# Mutational analysis of a nanobody designed against a DUF4160 domain-containing protein

The starting design is a 122-residue nanobody (VHH) modelled against a helical surface and the neighbouring loops of a DUF4160 domain-containing protein from Pseudomonadota. All structures are computed, and every statement about binding describes the quality of a predicted interface, untested by experiment.

Target sequence, possibly one domain of the protein: MLPFRLTVLRVVGLRFHFYSDEGTEPAHIHVDAGDAECKFWLSPVALARNRGMSAVDIRKIERLVYEYQVFLLEKYDDFQRQ

Starting nanobody sequence: QVQLAESGGGLVQAGGSLRLSCAASGRTSSLFAMGWFRQAPGKERDFVAGINWSIGSTYYADSVKGRFTITRDNYKNTLYLQMDSLKPEDTAVYYCKGYQPTSLPFRVKSVWGQGTLVTVSS

Numbering is sequential along each chain and follows no antibody scheme. In CDR2, Ser54 and Ile55 rest on target Tyr66, Ser57 hydrogen-bonds to that residue's backbone and touches target Glu67, and Tyr59 lies against target Tyr68 and Phe71. Framework residues Phe37 and Phe47 meet target Glu74 and Val70, respectively, while Phe32 of CDR1 covers target Ser43, Gln69 and Leu73.

In CDR3, Lys97 forms a salt bridge with target Glu74, and Tyr99 hydrogen-bonds to the same glutamate while lying across target Val70 and Leu73. Further along the loop, Phe106 contacts target Pro26, Trp41, Pro44 and Ala46, and Arg107 hydrogen-bonds to the target backbone at Thr24 and Glu25.

Each variant is made from, and compared with, the best design so far, called the incumbent. All mutations are in the binder.

## Gly50→Met/Asn52→Leu/Ser57→Asn

With Gly50→Met/Asn52→Leu/Ser57→Asn in CDR2, computed binding goes down sharply. In the incumbent, binder Gly50 grazes target Val70, binder Asn52 grazes target Tyr66 and Gln69, and binder Ser57 bonds to the Tyr66 backbone. The variant cannot be placed reliably on the target. Added bulk may crowd this close approach to the helical surface, although the individual effects cannot be separated.

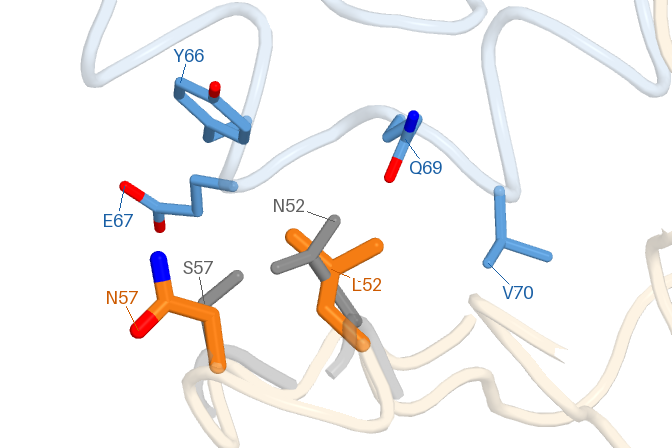
Asn52→Leu and Ser57→Asn near target Tyr66, Glu67, Gln69 and Val70, with old side chains in gray, new ones in orange and target residues in blue. The close-ups each come from a single predicted structure, whose polar contacts are dashed; the description keeps to bonds found in a majority of the models.

## Lys97→His

Lys97→His, at the base of CDR3, is predicted to be deleterious. The lysine pairs with target Glu74, whereas the variant has no dependable binding geometry. Histidine is shorter and mostly uncharged at neutral pH, so it probably cannot sustain the salt bridge.

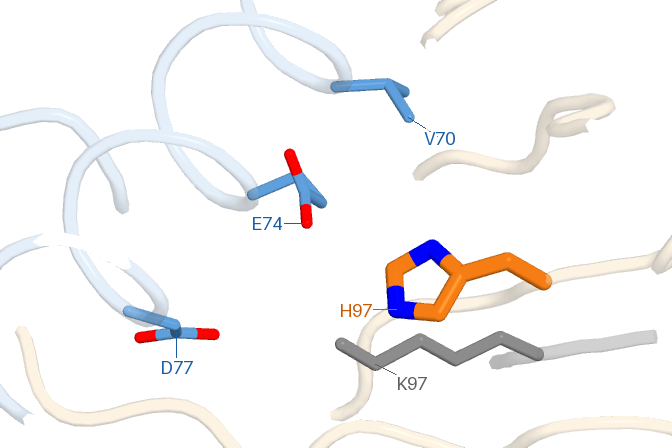
Lys97→His beside target Val70, Glu74 and Asp77.

## Ala33→Glu

The modelled interaction gets much weaker with Ala33→Glu in CDR1. The alanine only brushes target Gln69 and Val70, yet no convincing complex emerges once it is replaced. A light contact need not mean spare room: glutamate may force a longer, charged side chain against the nonpolar valine.

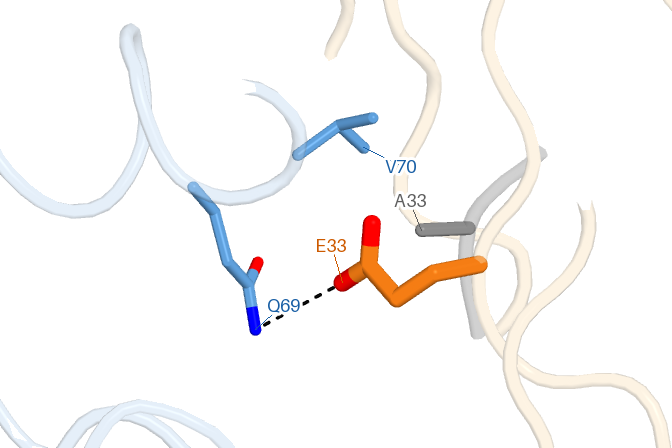
Ala33→Glu beside target Gln69 and Val70.

## Tyr59→Leu/Leu104→Glu/Phe106→Ile

With Tyr59→Leu in CDR2 and Leu104→Glu/Phe106→Ile in CDR3, computed binding goes up, and the variant becomes the incumbent. Binder Leu59 keeps the contact with target Tyr68 but loses Phe71. Binder Glu104 touches and hydrogen-bonds to target Thr24, whereas the leucine had no consistent partner. Binder Ile106 leaves the target patch of Pro26, Trp41, Pro44 and Ala46 that phenylalanine occupied, and only skims Thr24 and Pro26.

The nanobody also shifts. Its Asn52, Pro105 and Val108 settle against target Tyr66, Thr24 and Asp77, respectively, while its Arg107 gives up its hydrogen bonds to the target backbone. The gain may come from this rearrangement, and this variant cannot assign it to any single mutation.

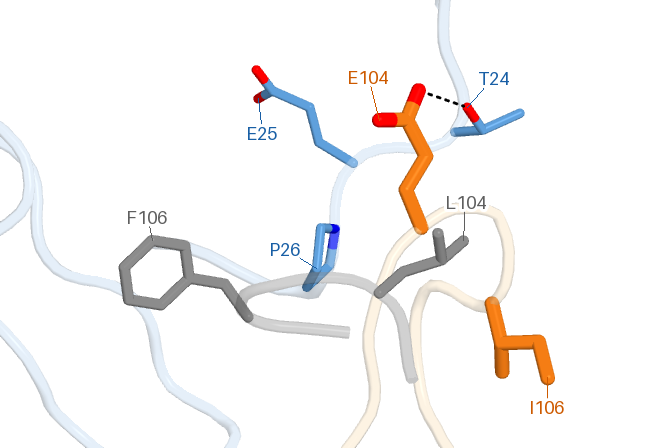
Phe106→Ile and Leu104→Glu with target Thr24, Glu25 and Pro26.

## Phe32→Ile/Ala33→Lys/Val108→Thr

Phe32→Ile/Ala33→Lys in CDR1, combined with Val108→Thr in CDR3, is predicted to be strongly deleterious. In the incumbent, binder Phe32 spans target Ser43, Pro44, Gln69 and Leu73, and binder Val108 rests on target Asp77. The variant's placement is too uncertain to show new contacts. Lys33 is a plausible cause, since it again puts a long, charged side chain near target Gln69 and Val70, but the other mutations may contribute.

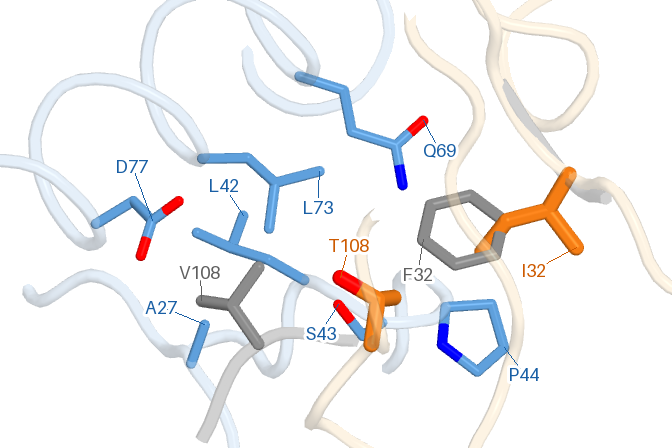
Phe32→Ile and Val108→Thr among target residues including Ser43, Pro44, Gln69, Leu73 and Asp77.

## Ile55→Ser/Pro101→Ala/Ile106→Leu

Ile55→Ser in CDR2 together with Pro101→Ala/Ile106→Leu in CDR3 makes the modelled interaction much weaker. Beforehand, binder Ile55 leans on target Tyr66, binder Pro101 lightly touches target Ser43 and Pro44, and binder Ile106 skims target Thr24 and Pro26. Afterwards, no trustworthy arrangement is found. Loss of nonpolar cover for the tyrosine or a loosened CDR3 could each be responsible.

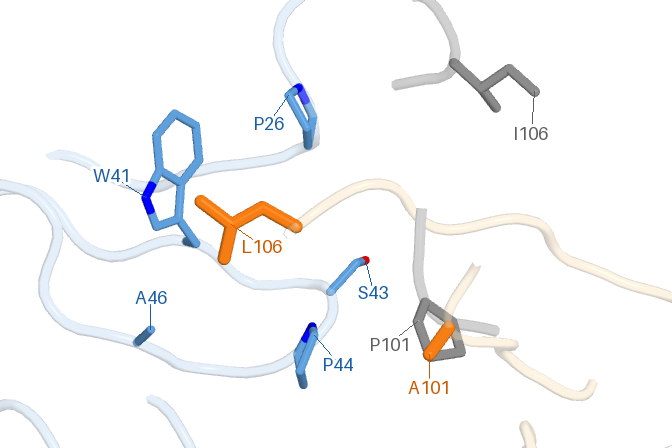
Ile106→Leu and Pro101→Ala near target Pro26, Trp41, Ser43, Pro44 and Ala46.

## Val108→Ser

Computed binding goes down with Val108→Ser in CDR3. The residue exchanges packing against target Asp77 for a hydrogen bond to target Ser43. Elsewhere, binder Asn52 moves its hydrogen bond from target Gln69 to the Tyr66 backbone, binder Ser57 loses its bond to that backbone, and binder Lys97 loses packing against target Glu74. The new polar contact apparently does not repay these disturbances.

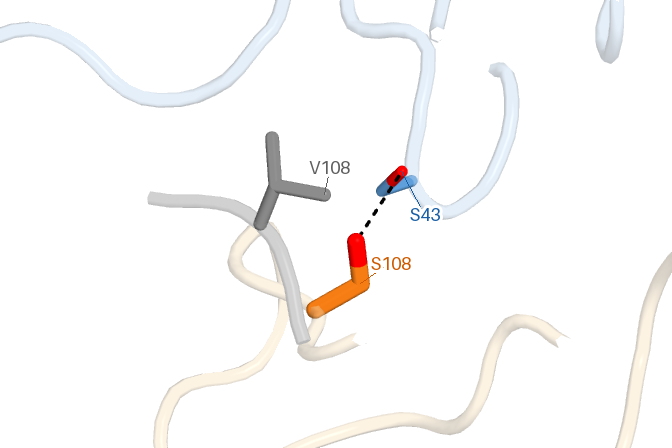
Val108→Ser with target Ser43.

## Phe32→Ile

Phe32→Ile alone is predicted to be beneficial and is carried forward. The smaller CDR1 side chain retains target Ser43 and Pro44 while releasing Gln69 and Leu73. No added contact explains the gain, though a compact residue may fit better between the target's loop and helix. The result suggests that the earlier loss with Phe32→Ile/Ala33→Lys/Val108→Thr arises from the other mutations or from their combination.

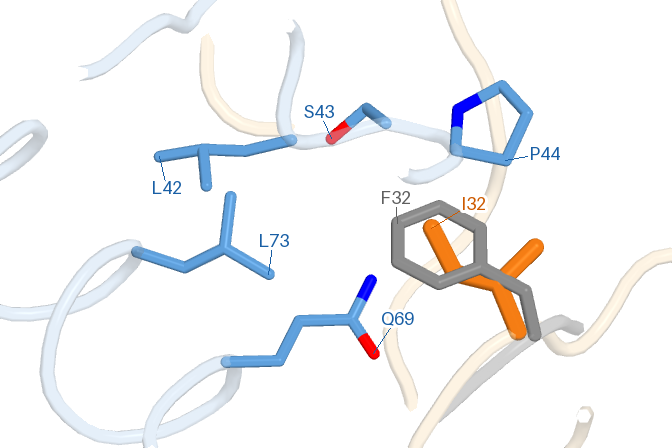
Phe32→Ile beside target Leu42, Ser43, Pro44, Gln69 and Leu73.

## Ile106→Phe

The CDR3 reversion Ile106→Phe makes the modelled interaction much weaker. In the current incumbent, binder Ile106 shares a backbone-to-backbone hydrogen bond with target Glu25 and touches target Gln80. Phenylalanine returns to the target's Pro26, Trp41, Pro44 and Ala46.

Other contacts appear, including a salt bridge from binder Lys97 to target Asp77. However, binder Tyr99 loses its hydrogen bond to target Glu74, and binder Ile32 and Val108 part from target Pro44 and Asp77, respectively. The ring seems to reach its hydrophobic patch at the expense of the wider interface.

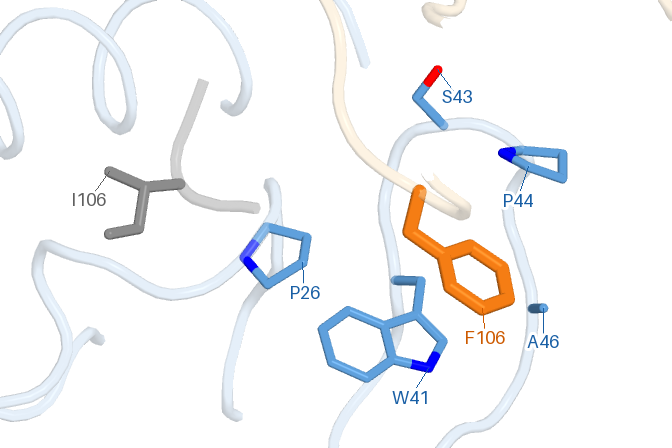
Ile106→Phe with target Pro26, Trp41, Ser43, Pro44 and Ala46.

## Ser57→Asn

For Ser57→Asn alone, computed binding goes down steeply. This CDR2 serine sits against target Glu67 in the incumbent, and the variant has no well-defined bound position. Both side chains are polar, so the size or geometry of the amide is the likely problem. The same mutation may have contributed to the loss in the first variant.

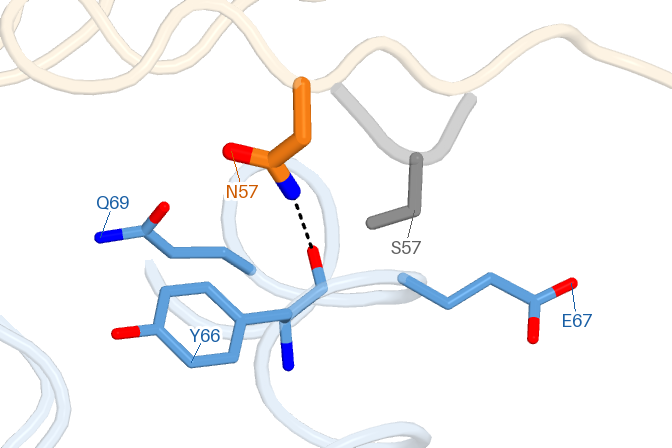
Ser57→Asn near target Tyr66, Glu67 and Gln69.

## Asn52→Phe

Asn52→Phe in CDR2 is predicted to be highly deleterious. The asparagine lies against target Tyr66 and hydrogen-bonds to target Gln69, while the variant yields no reliable complex. A phenyl ring cannot make that hydrogen bond and is probably too large for the site.

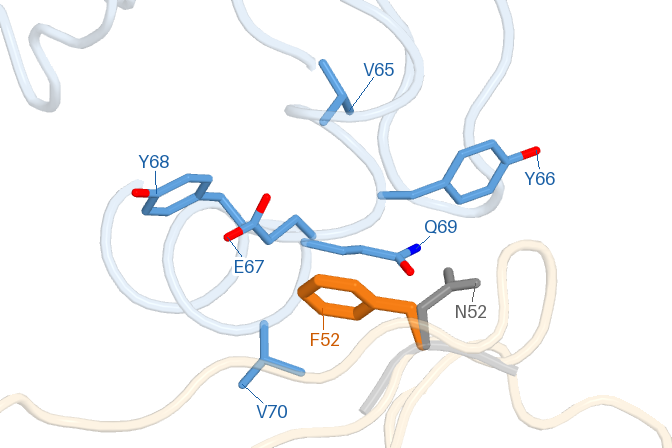
Asn52→Phe alongside the target segment from Val65 to Val70.

## Lys97→Tyr

The modelled interaction gets far weaker with Lys97→Tyr in CDR3. Tyrosine contacts target Val70 and Glu74 and bonds to the Glu74 backbone, but the salt bridge is gone. The nanobody moves, gaining contacts such as a hydrogen bond from its Ser110 to target Asp77, while its Tyr99 loses packing on target Val70 and the bond to Glu74. Together with the histidine variant, this points to a need for positive charge at position 97.

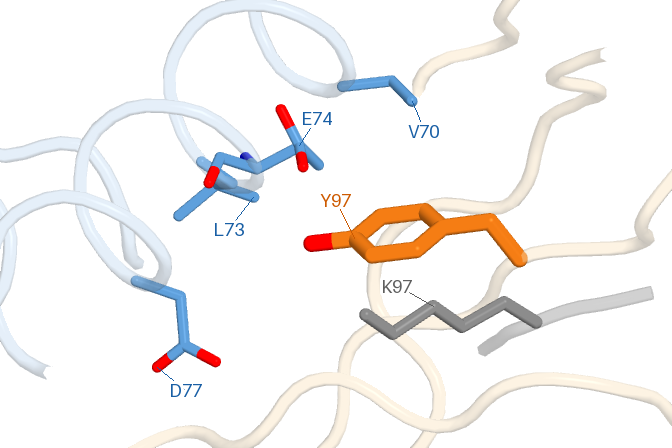
Lys97→Tyr beside target Val70, Leu73, Glu74 and Asp77.

## Pro105→Leu

With Pro105→Leu in CDR3, computed binding goes down by a large margin. Proline rests on target Thr24 and Glu25, whereas leucine merely grazes target Pro26. Binder Ile32 and Ser57 also lose their packing on target Pro44 and Glu67, respectively. Proline's restricted backbone may hold CDR3 in a shape that matches the target loop.

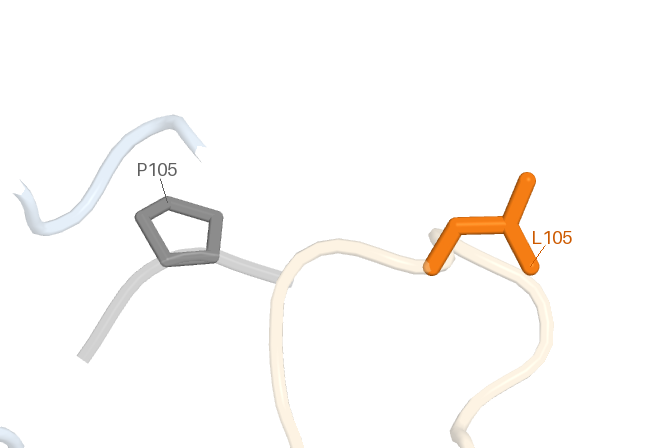
Pro105→Leu, with no target residue near enough to be drawn.

## Ser103→Gly

Ser103→Gly in CDR3 is predicted to be strongly deleterious. Serine makes only glancing contact with target Pro26, and glycine makes none that persists, while binder Val108 moves from target Asp77 to Ala27. These changes hardly account for so large an effect; greater loop flexibility is a possible cause.

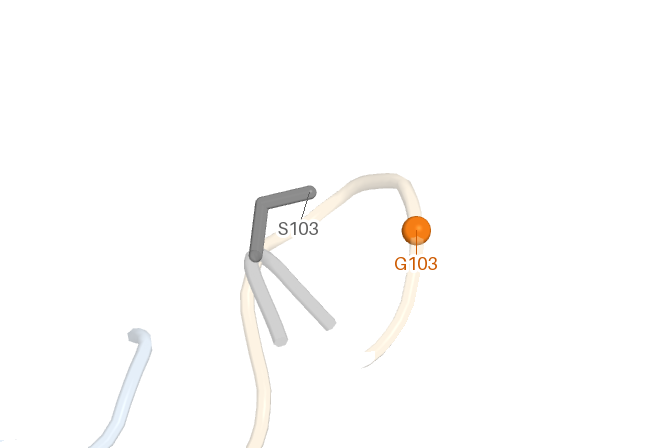
Ser103→Gly, with no target residue within drawing range.

## Trp53→Leu

With Trp53→Leu in CDR2, the modelled interaction gets stronger, and the variant becomes the incumbent. Neither side chain contacts the target consistently, and the contact that is gained lies in another loop, between binder Ile106 and target Gly23. Removing the bulky indole may let the loops settle differently, but the contacts do not establish a mechanism.

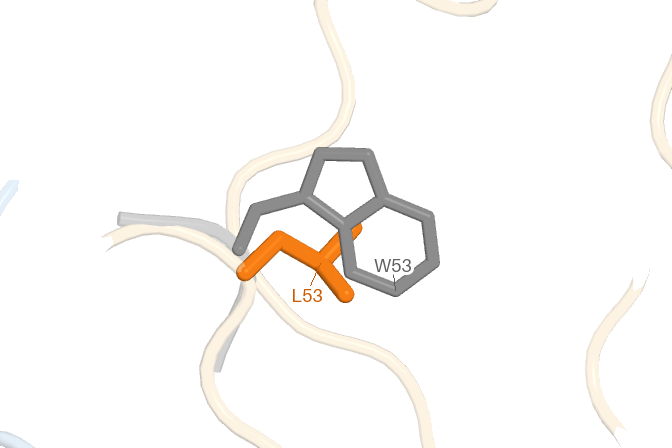
Trp53→Leu, with no target residue close enough to appear.

## Ile32→Asn

Ile32→Asn in CDR1 is predicted to be neutral, so isoleucine stays. Asparagine keeps the packing on target Pro44 and hydrogen-bonds to target Ser43 and Gln69. Other contacts are traded: binder Ala33 gains target Gln69, for example, while binder Ser54 loses target Tyr66. Since a polar and a nonpolar residue fare alike, modest size may matter more than polarity here.

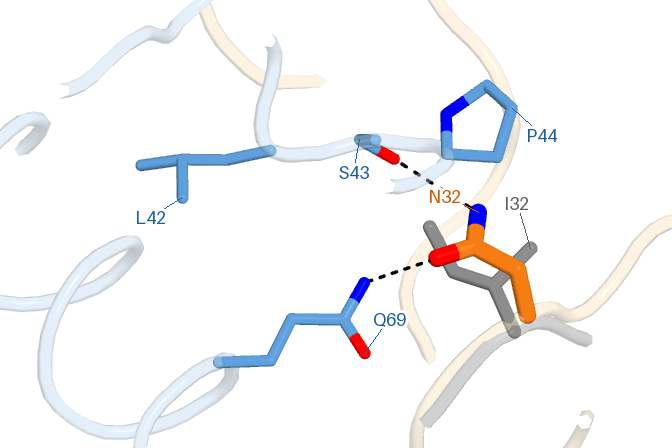
Ile32→Asn beside target Leu42, Ser43, Pro44 and Gln69.

## Thr58→Ser

Computed binding is essentially unchanged by Thr58→Ser in CDR2, and the mutation is not retained. Either residue only brushes target Glu67, and binder Asn52 switches its hydrogen bond from target Gln69 to the Tyr66 backbone. The threonine methyl group appears to contribute little.

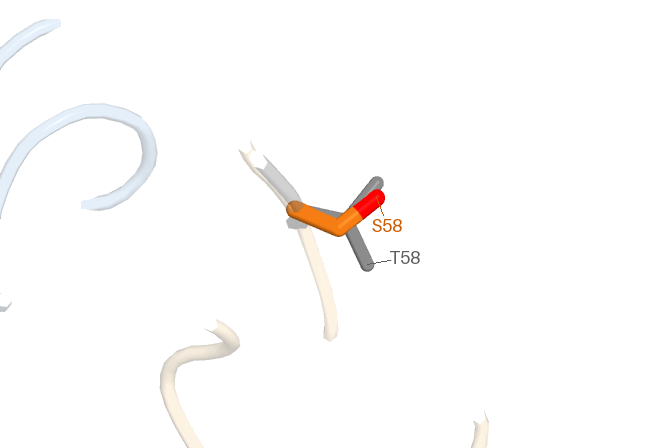
Thr58→Ser, with no target residue near enough to be shown.

## Tyr99→Lys

Tyr99→Lys in CDR3 makes the modelled interaction much weaker. Tyrosine lies across target Val70, Leu73 and Glu74 and hydrogen-bonds to the glutamate; the variant cannot be positioned with confidence. Although lysine could in principle pair with Glu74, it is probably a poor substitute for an aromatic ring over the nonpolar residues.

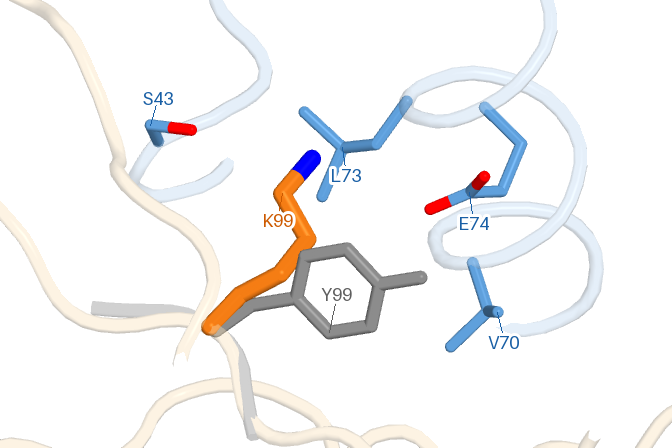
Tyr99→Lys near target Ser43, Val70, Leu73 and Glu74.

## Leu59→Phe

Leu59→Phe in CDR2 is predicted to be deleterious. Both side chains contact target Tyr68 and Phe71, and binder Pro105 gains contact with target Glu25, so the contacts do not explain the loss. The rigid ring may simply fit less comfortably than leucine.

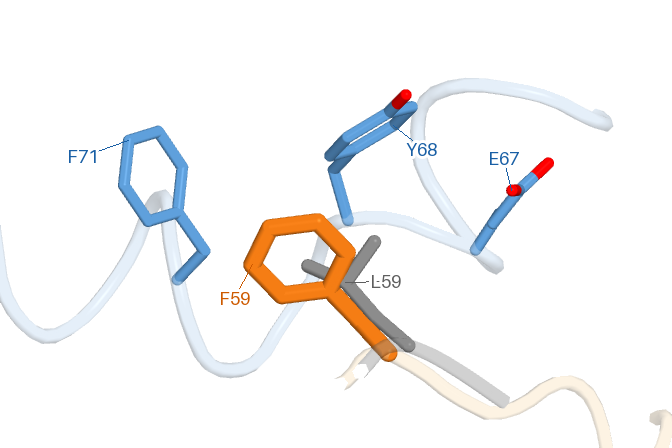
Leu59→Phe beside target Glu67, Tyr68 and Phe71.

## Phe32→Ile/Trp53→Leu/Tyr59→Leu/Leu104→Glu/Phe106→Ile

The best design overall is the incumbent established by Trp53→Leu, which carries these five mutations. Its computed binding is far stronger than that of the starting design, and its interface is predicted with confidence.

Final nanobody sequence: QVQLAESGGGLVQAGGSLRLSCAASGRTSSLIAMGWFRQAPGKERDFVAGINLSIGSTLYADSVKGRFTITRDNYKNTLYLQMDSLKPEDTAVYYCKGYQPTSEPIRVKSVWGQGTLVTVSS

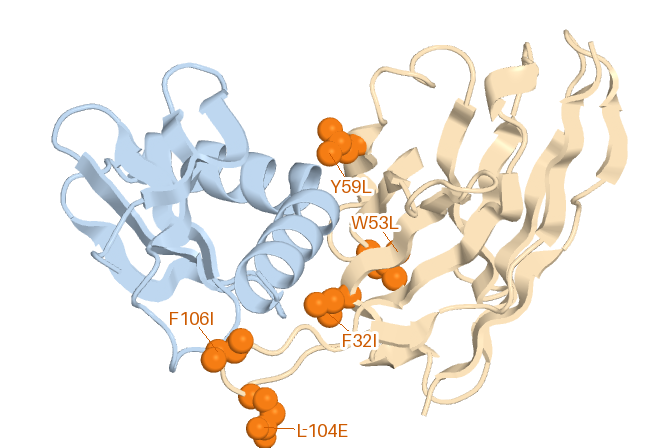
The whole final complex, with the target in pale blue, the binder in pale orange and side chains that differ from the start as orange spheres.

## What the target wants from a binder

On the helical surface, the predictions favor a positive charge facing target Glu74 and aromatic cover for target Val70 and Leu73. Binder Lys97 and Tyr99 supply these, supported by framework Phe37 and Phe47. Along target Tyr66 to Phe71, they favor small polar residues at binder positions 52 and 57, alanine at 33, and leucine over phenylalanine at 59, with binder Ser54 and Ile55 resting on the target's Tyr66. Binder position 32, facing target Ser43 and Pro44, suits a medium-sized residue, either isoleucine or asparagine.

At the target loops, the predictions favor a CDR3 that retains Ser103, Pro105 and Val108 and has isoleucine at 106. In the final model, binder Thr102 and Ile106 pair backbone to backbone with target Ser43 and Glu25, respectively, and binder Val108 lies on target Leu73 and Asp77. Binder Glu104 is never tested alone, so its contribution is unresolved. Leucine is preferred to tryptophan at binder position 53 despite making no steady contact.

The models argue against long charged residues at binder position 33, added bulk at 52 or 57, phenylalanine at 32 or 106, loss of the charge at 97 or the tyrosine at 99, and mutations likely to loosen CDR3. They also suggest that new contacts are a poor trade when they disturb the interactions around target Glu74.